# Mutating an antibody Fv against a Megamonas transcriptional regulator

The target is a helix-turn-helix transcriptional regulator from Megamonas, possibly a single domain of it.

Target sequence: MSRLQVFILAELNVAQAFKKVRGITVKELADRIPIKSPVDTVYRNIKILIDEGFVEKGIKVGKSDSYYITEAGIVALKKEKN

Starting Fv (H: marks heavy-chain residues, L: light-chain residues and no prefix the target's, with each chain numbered sequentially): VH: QVQLQESGPGLVKPSETLSLTCTVSGGSISSSSYWWGWIRQPPGKGLEWIGSILSSRNTDYNPSLKSRVTISVDTSKNQFSLKMNSMTAADTAVYYCAREDDYYDYSRGYYITGPFAYWGQGTLVTVSS VL: QSALTQPPSVSGAPGQRVAISCTGSSADLSDSSSVHWYQQLPRTAPKLLIYGDDKRASGVPDRFSGSQSGTSASLVITGLQPEDEADYFCQSVPSGSNDVVFGTGTKVTVL

Predicted complex (target, then binder):
Amino acid sequence: MSRLQVFILAELNVAQAFKKVRGITVKELADRIPIKSPVDTVYRNIKILIDEGFVEKGIKVGKSDSYYITEAGIVALKKEKN
Amino acid sequence: QVQLQESGPGLVKPSETLSLTCTVSGGSISSSSYWWGWIRQPPGKGLEWIGSILSSRNTDYNPSLKSRVTISVDTSKNQFSLKMNSMTAADTAVYYCAREDDYYDYSRGYYITGPFAYWGQGTLVTVSS
Amino acid sequence: QSALTQPPSVSGAPGQRVAISCTGSSADLSDSSSVHWYQQLPRTAPKLLIYGDDKRASGVPDRFSGSQSGTSASLVITGLQPEDEADYFCQSVPSGSNDVVFGTGTKVTVL
């Protein structure tokens, strides 16, 4: 996983975004992660994490999709932090 | 570009189960990053969302239909499917498959979601004895 | 049977302006939801026309515009052309769910 992908998973974990109804948006993620990244760069890496099964789309929040971390994503995050 | 095509029977008897398949070409359904939807339109009437699927574990249904609807995905065939039980004459409609897309709004700094950008041609399903 | 309310029909002469309203309950349409618009020509699938309240889809002429405020949204067609004769549907995606709500549809007739 890239450093940005680890920060995305870590922020989803800290925010307790563990299920569909607790998802957070790309813009909120981009504002909260410790690396400044453009919103579209964060979005592209979220799509990669979805393809890997570590993140899923949640409910709509405002005008946007939200995202949450899966159990597989939590396991992958723990391996990176060791 | 992504293209969608519905297939399945055009005639279903009352109380039987409808099964439709949407075949996707020019793109991959396996990414789990797009909502794939079923929408129907009774003749001369408006559009009704039936449900959408992201993955086998992430499906949303119209609350009024969810008791008799199942949407599934087959990534090996690049297809997703609709099963609707207990068909009645009121279920006679053109059935569409479609994909939701996300759009970045540079002026507002976020992604807009929810529009169905790609549609199949539709298939008429008639419920008749 | 949640649906957004649209006028059944509107008409105008070539070159005129027509407006199509789309209204709903606050649960179905608010400042916190996106509104999308579709054009459906006779015997064809719907085509995305406006997304995110006011953004034109690729290839859509600038005579089509959208807006949203409160529980109401509007599609405006200026410089009405004969090929604009079609059915138009609004769609909302309410915040707090993944439910999709369509409008009742409006037939635009070019006189």

All structures and binding effects here are computed predictions, not measurements.

## Design 1: L:D53->E

Is a gain, a loss or no change predicted from L:D53->E?

Result: A large predicted gain over the start, making this the best design so far.

In CDR-L2, L:D53 forms a salt bridge with K63, on a target loop. Glutamate keeps the bridge and also packs against the lysine, so its extra methylene probably gives a better reach. Nearby, the backbone of L:D31 gains a hydrogen bond to K63, while L:S34 loses one.

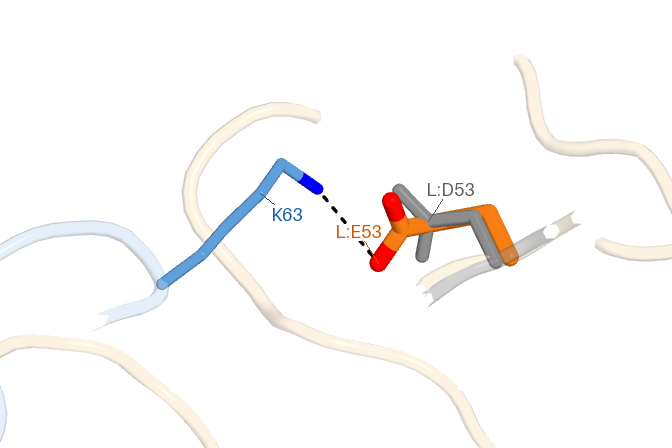
L:D53->E beside K63, with the old side chain in gray, the new one in orange and the target in blue. The close-ups each come from a single predicted structure, whose polar contacts are dashed; some don't hold up in repeat predictions, and the text doesn't count them.

## Design 2: H:S32->Y, L:S34->N, L:P94->W, L:S95->L

Does predicted binding survive these four mutations intact?

Result: No, it weakens greatly, and the set is discarded.

No reliable pose emerges. Beforehand, H:S32 grazes I50, L:S34 rests against K63, L:P94 skims K60, and L:S95 lies against G62 and hydrogen-bonds to its backbone. All four replacements are larger, and leucine has no hydroxyl for that bond. Crowding is plausible, but no single mutation can be blamed.

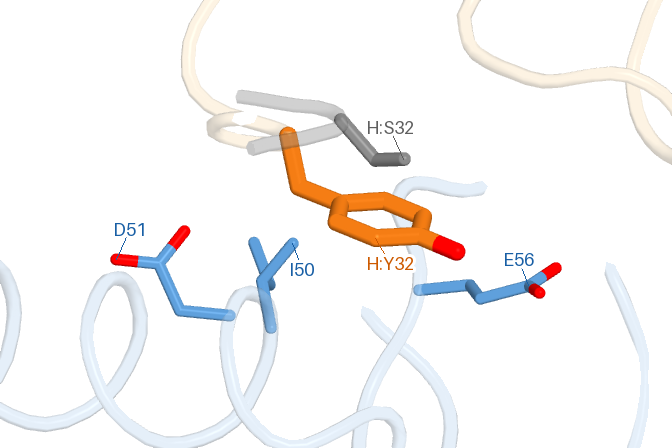
H:S32->Y near I50, D51 and E56, with the variant overlaid on the earlier pose.

## Design 3: H:G109->Q

Is H:G109->Q expected to enhance or reduce affinity?

Result: It is expected to reduce affinity, so glycine stays.

H:G109 in CDR-H3 brushes K27 and V39, while glutamine brushes only K27. Further along the loop, H:T113 loses its packing against K60 and S64 and its backbone hydrogen bond with K63. Those indirect losses may explain the decline in this background.

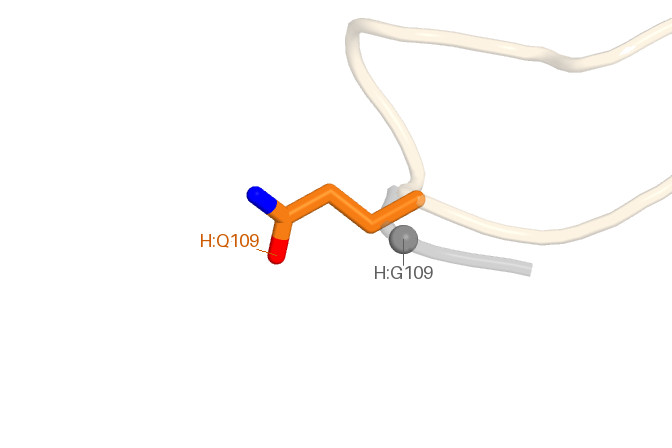
H:G109->Q, with no target residue near enough to be drawn.

## Design 4: H:W35->S

How would you characterise the predicted outcome of H:W35->S?

Result: Improved binding is predicted, and this becomes the best design so far.

The CDR-H1 tryptophan lies against K57, on a target strand. Serine hydrogen-bonds to that lysine instead. H:S32 also begins to pack against I50 and hydrogen-bond to D51, suggesting that removing the bulky ring lets the loop settle against the helix. The gain comes despite the loss of hydrogen bonds from H:S33 to K57 and H:N58 to K20, and of the salt bridge between H:E100 and K60.

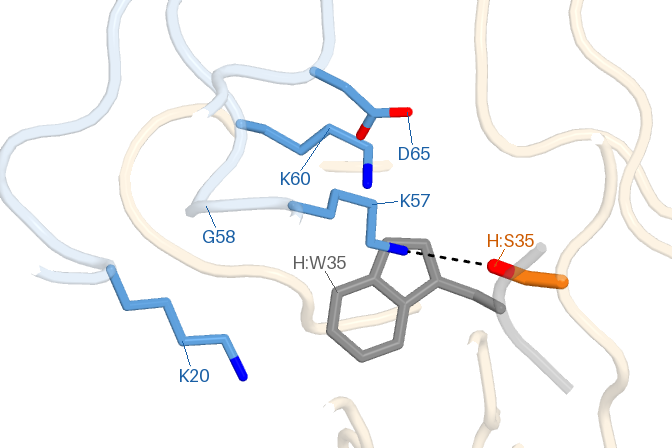
H:W35->S among K20, K57, G58, K60 and D65.

## Design 5: H:G109->Q in the H:S35 background

Does H:G109->Q help or hurt predicted binding with H:S35 in place?

Result: Neither. Predicted binding is about level with design 4, which remains the best design so far.

Where glycine only skims K27 and V39, glutamine now packs against K27. Lost backbone hydrogen bonds, from H:Y111 to S64 and L:S33 to K63, may offset this. Compared with design 3, the same mutation fares differently, so its surroundings appear to matter.

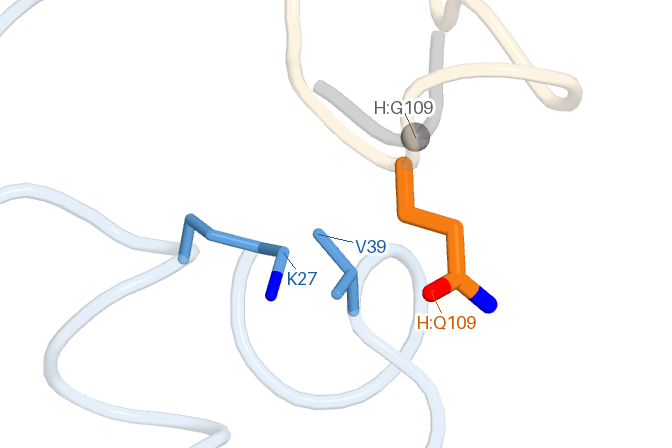
H:G109->Q beside K27 and V39.

## Design 6: L:N98->G

Is the prediction for L:N98->G a gain, a loss or no change?

Result: A large predicted loss, so asparagine is retained.

L:N98 in CDR-L3 hydrogen-bonds to the backbone of G58 and K60 and packs against I59. An amide can both donate and accept hydrogen bonds, which suits an exposed strand backbone. Glycine removes that group and may loosen the loop. With this one mutation the complex has no dependable pose, suggesting that the asparagine is an anchor.

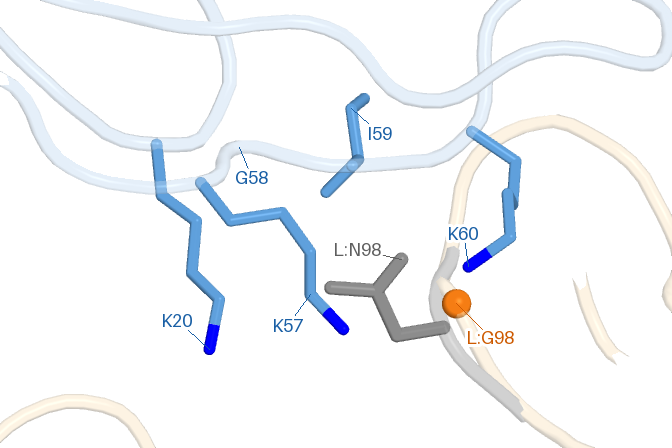
L:N98->G near K20 and K57 through K60, with the variant overlaid on the earlier pose.

## Design 7: H:Y111->R

Does modelled binding stay intact after H:Y111->R?

Result: No, it weakens, and tyrosine stays.

H:Y111 in CDR-H3 covers V39, D40 and Y43 on a target helix, and its backbone hydrogen-bonds to S64. Arginine forms a salt bridge with D40 and still packs against Y43, but gives up V39 and the S64 bond. A salt bridge between H:D102 and K47 also disappears. A broad ring seems to suit this partly hydrophobic patch better than a flexible, charged chain.

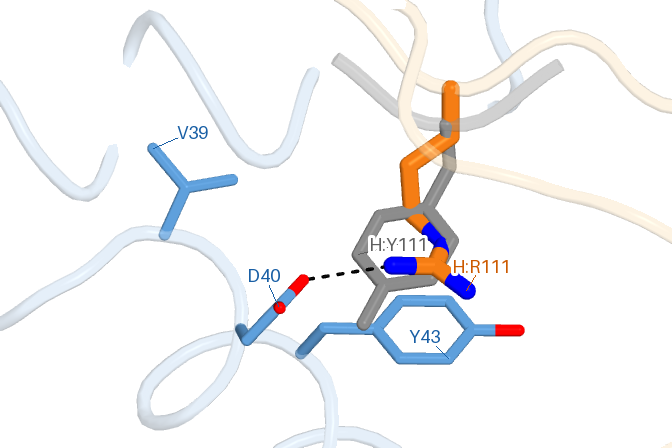
H:Y111->R against V39, D40 and Y43.

## Design 8: H:S31->D, H:Y111->N, L:S32->G, L:S34->Q

Are these mutations expected to be affinity-enhancing or affinity-reducing?

Result: They are expected to be strongly reducing, and none is kept.

H:N111 leaves the tyrosine's patch on V39, D40 and Y43 and hydrogen-bonds to D65. H:D31 loses serine's faint contact with D51, perhaps through charge repulsion. L:G32 and L:Q34 each gain a hydrogen bond to the K63 backbone, yet the set still falls behind. Losing the ring is a likely contributor, in line with design 7, though it is not isolated here.

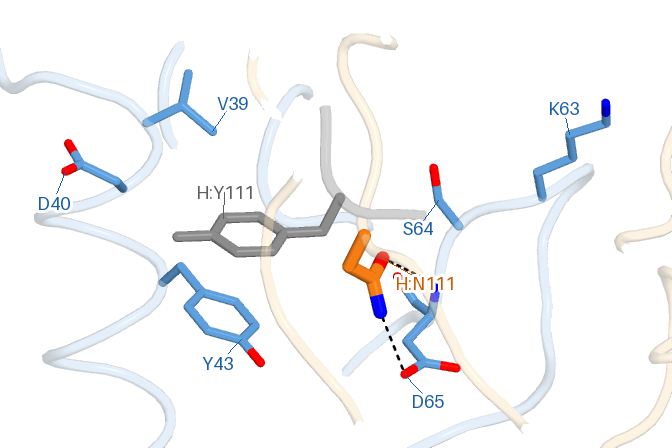
H:Y111->N with V39, D40, Y43, K63, S64 and D65.

## Design 9: H:S31->Q, H:S33->N, H:Y104->I, L:S34->N

What binding outcome is predicted for this combination?

Result: Severely impaired binding is predicted, so design 4 stands.

H:Y104 in CDR-H3 packs against V39, whereas isoleucine merely grazes D40. L:E53 also loses its packing against K63, and L:S33 its hydrogen bond there. On the other hand, H:N33 packs against K47 and I50 more closely than serine does, and L:N34 adds a bond to the K63 backbone. H:Q31, like serine, only skims D51. The lost contacts may matter most, but the four effects cannot be separated.

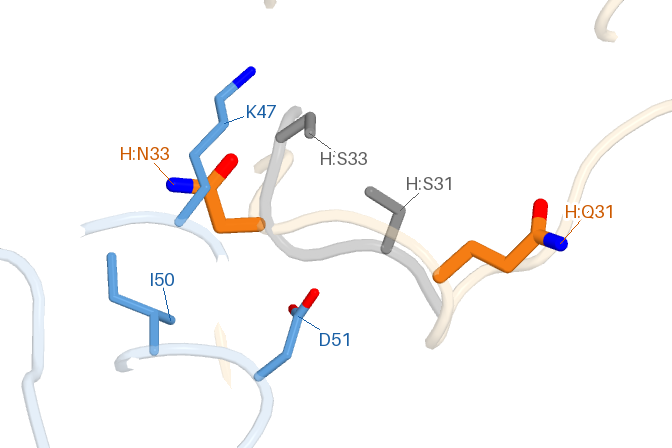
H:S33->N and H:S31->Q near K47, I50 and D51.

## Design 10: H:S31->H

Is H:S31->H predicted to hurt or help binding?

Result: It is predicted to hurt, and is dropped.

H:S31 sits at the rim of the interface in CDR-H1, just reaching D51. Histidine makes no lasting target contact. L:S34 stops packing against K63, while CDR-H2 gains contacts with E56 and K20. These mixed changes do not clearly explain the decline.

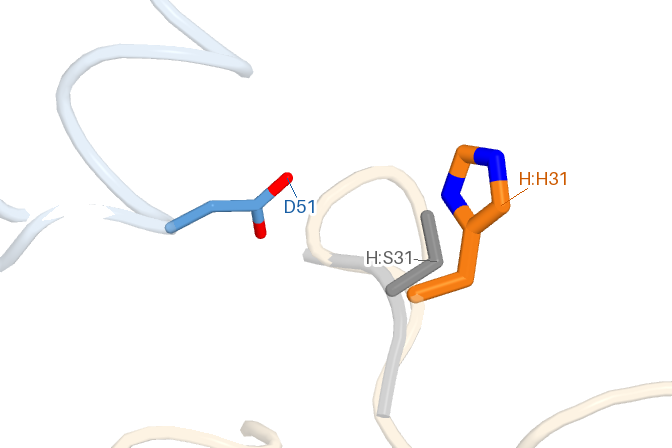
H:S31->H near D51.

## Design 11: H:D60->N

Should we expect a gain, a loss or no change from H:D60->N?

Result: A predicted loss, so aspartate stays.

H:D60 in CDR-H2 forms salt bridges with both K20 and K57. Asparagine is similar in size but neutral, and keeps only a glancing contact with K20. Because the shape hardly changes, the negative charge is probably what this pair of lysines favors.

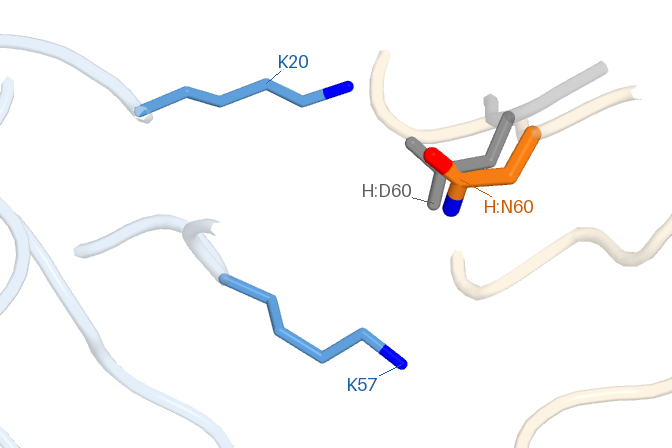
H:D60->N beside K20 and K57.

## Design 12: H:S32->G

Does predicted binding come through H:S32->G intact?

Result: No, it weakens, and serine is kept.

Since design 4, H:S32 in CDR-H1 packs against I50 and hydrogen-bonds to D51 through both side chain and backbone. Glycine only brushes K47 and D51. Neighboring H:S33 picks up contacts with K47 and I50, but these apparently cannot replace a hydroxyl well placed for the D51 carboxylate.

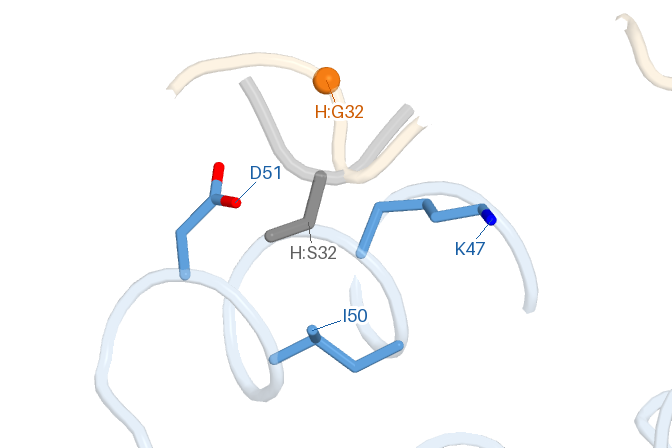
H:S32->G near K47, I50 and D51.

## Design 13: L:D31->A, L:S34->E, L:S95->G, L:S97->D

Is this light-chain set expected to enhance or reduce affinity?

Result: It is expected to reduce affinity greatly, and is set aside.

In CDR-L3, L:G95 loses serine's hold on G62, and L:D97 loses the backbone hydrogen bond with K60. In CDR-L1, L:E34 only skims K60 and K63 where serine packs against K63, and L:A31 stays marginal. The whole pose shifts, and H:S32 loses I50 and D51. Neither new acid forms a salt bridge, so negative charge near lysines seems insufficient without the right geometry.

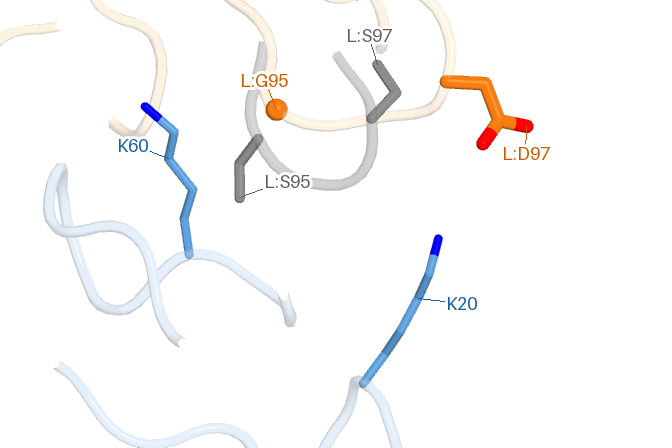
L:S95->G and L:S97->D near K20 and K60, with the old binder overlaid on the new pose.

## Design 14: H:S31->N, H:L54->F, H:G109->Q, H:Y110->L

How would you describe the predicted outcome of these heavy-chain mutations?

Result: Improved binding is predicted. All four carry forward in the new best design so far.

In CDR-H2, H:F54 keeps leucine's packing against I50 and K57 and extends it to E56. H:N31 has no stable contact, H:Q109 grazes K27 and V39 as glycine does, and H:L110 trades tyrosine's packing against K63 for light contact with K27 and S64. Elsewhere, H:N58 regains its bond to K20 and H:E100 its salt bridge with K60. The broader phenylalanine surface is a plausible contributor, but the credit belongs to the set.

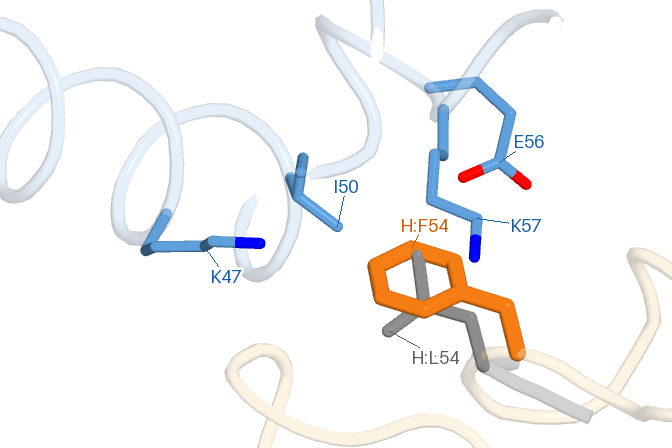
H:L54->F among K47, I50, E56 and K57.

## Design 15: L:D31->N

Does L:D31->N hurt or help modelled binding?

Result: Neither. Modelled binding is about the same, and design 14 remains the best design so far.

Both residues hydrogen-bond to K63 through their own CDR-L1 backbone, which probably makes the side-chain charge dispensable. Compare H:D60, where the same swap removes salt bridges.

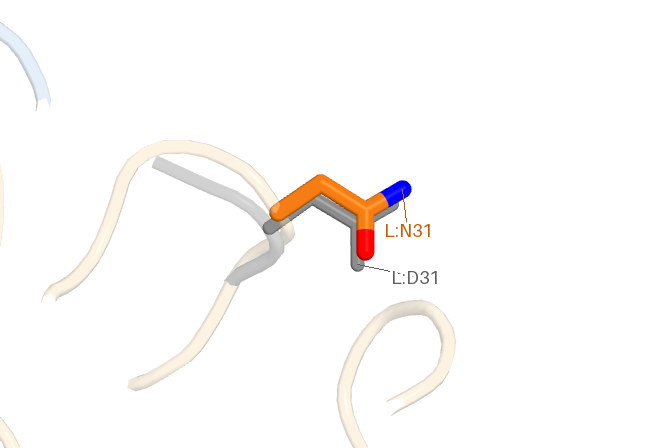
L:D31->N, with no target residue within drawing range.

## Design 16: H:Y111->N, H:T113->Y, L:V93->D, L:S97->W

Do these mutations give a predicted gain, a loss or no change?

Result: A large predicted loss, and all are discarded.

No trustworthy pose is found. Beforehand, H:Y111 covers the helical patch, and H:T113 fits against K60, S64 and D65, hydrogen-bonding to K63 and D65. L:V93 packs against K60, and L:S97 pairs with its backbone. The set removes a ring, adds charge at a packing site and puts bulk in two snug positions. Any of these could contribute.

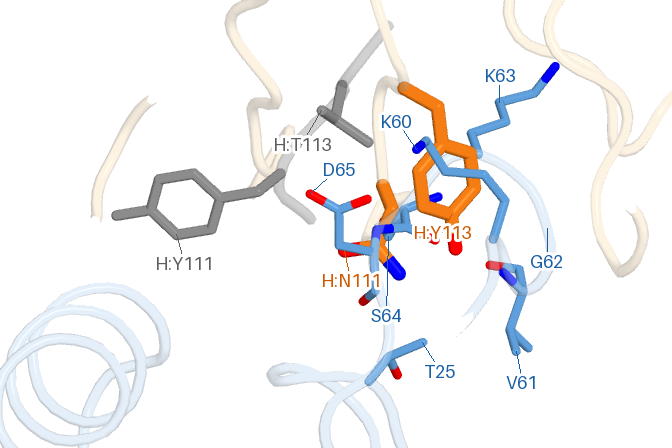
H:T113->Y and H:Y111->N near T25 and K60 through D65, with the variant overlaid on the earlier pose.

## Design 17: H:F54->Q, H:R108->S, H:Q109->G, L:S95->N

Does predicted binding survive this combination intact?

Result: No, it weakens, so design 14 stands.

H:Q54 only grazes K57, giving up phenylalanine's packing across I50, E56 and K57. H:S108 removes a like-charge approach to K63, but also arginine's packing there. H:G109 has no steady contact, while L:N95 preserves serine's contacts with G62. The H:S35 bond to K57 and the H:E100 bridge to K60 both vanish. Lost packing at H:54 fits the decline, although it is not tested alone.

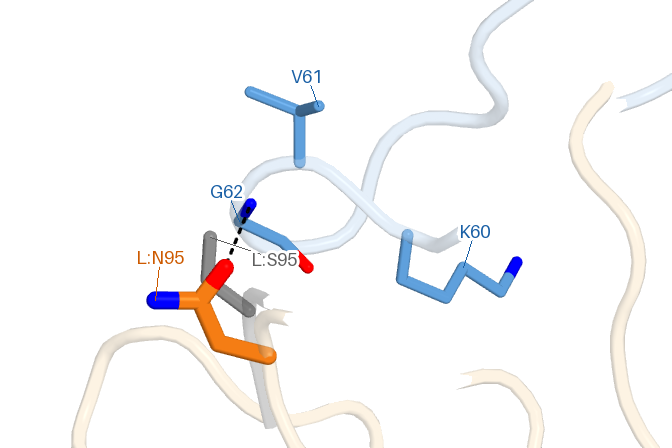
L:S95->N beside K60, V61 and G62.

## The final design

Design 14 is the best overall, with a confidently modelled interface and far better predicted binding than the start. It carries L:D53->E, H:W35->S, H:S31->N, H:L54->F, H:G109->Q and H:Y110->L.

Final sequence: VH: QVQLQESGPGLVKPSETLSLTCTVSGGSISNSSYSWGWIRQPPGKGLEWIGSIFSSRNTDYNPSLKSRVTISVDTSKNQFSLKMNSMTAADTAVYYCAREDDYYDYSRQLYITGPFAYWGQGTLVTVSS VL: QSALTQPPSVSGAPGQRVAISCTGSSADLSDSSSVHWYQQLPRTAPKLLIYGEDKRASGVPDRFSGSQSGTSASLVITGLQPEDEADYFCQSVPSGSNDVVFGTGTKVTVL

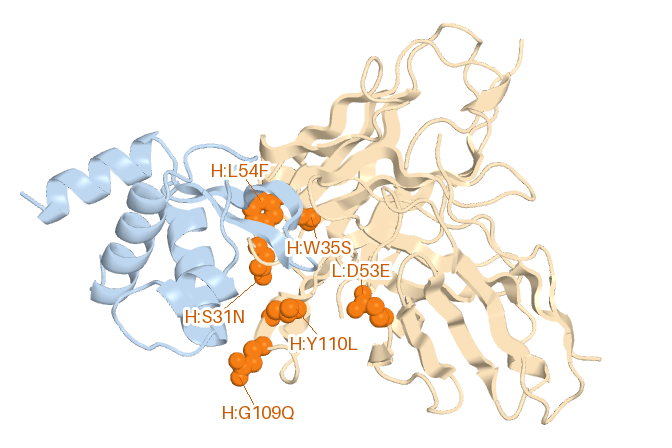
The final complex, with the target in pale blue, the binder in pale orange and mutated side chains as orange spheres.

## What this target wants from a binder

The predictions favor a close fit along the strands and loop from K57 to D65. L:N98 supplies an amide for the target backbone, supported by small residues at L:95 to L:97, L:V93 and H:T113. For the lysines, they favor well-placed acids: glutamate at L:53 for K63 and aspartate at H:60 for K20, with H:E100 also bridging to K60.

On the helices, they favor tyrosine at H:111 over V39, D40 and Y43, with H:Y104 alongside, and serine at H:32 for D51. Near K57, serine does better than tryptophan at H:35. A hydrophobic residue seems to suit H:54, although that evidence comes only from combined mutations.

The predictions argue against stripping L:N98 or H:S32 to glycine, neutralising H:D60, or trading the H:Y111 ring for a charged or small polar group. Sets that put bulky residues into CDR-L3 also fare poorly. L:31 tolerates asparagine, while glutamine at H:109 depends on its background.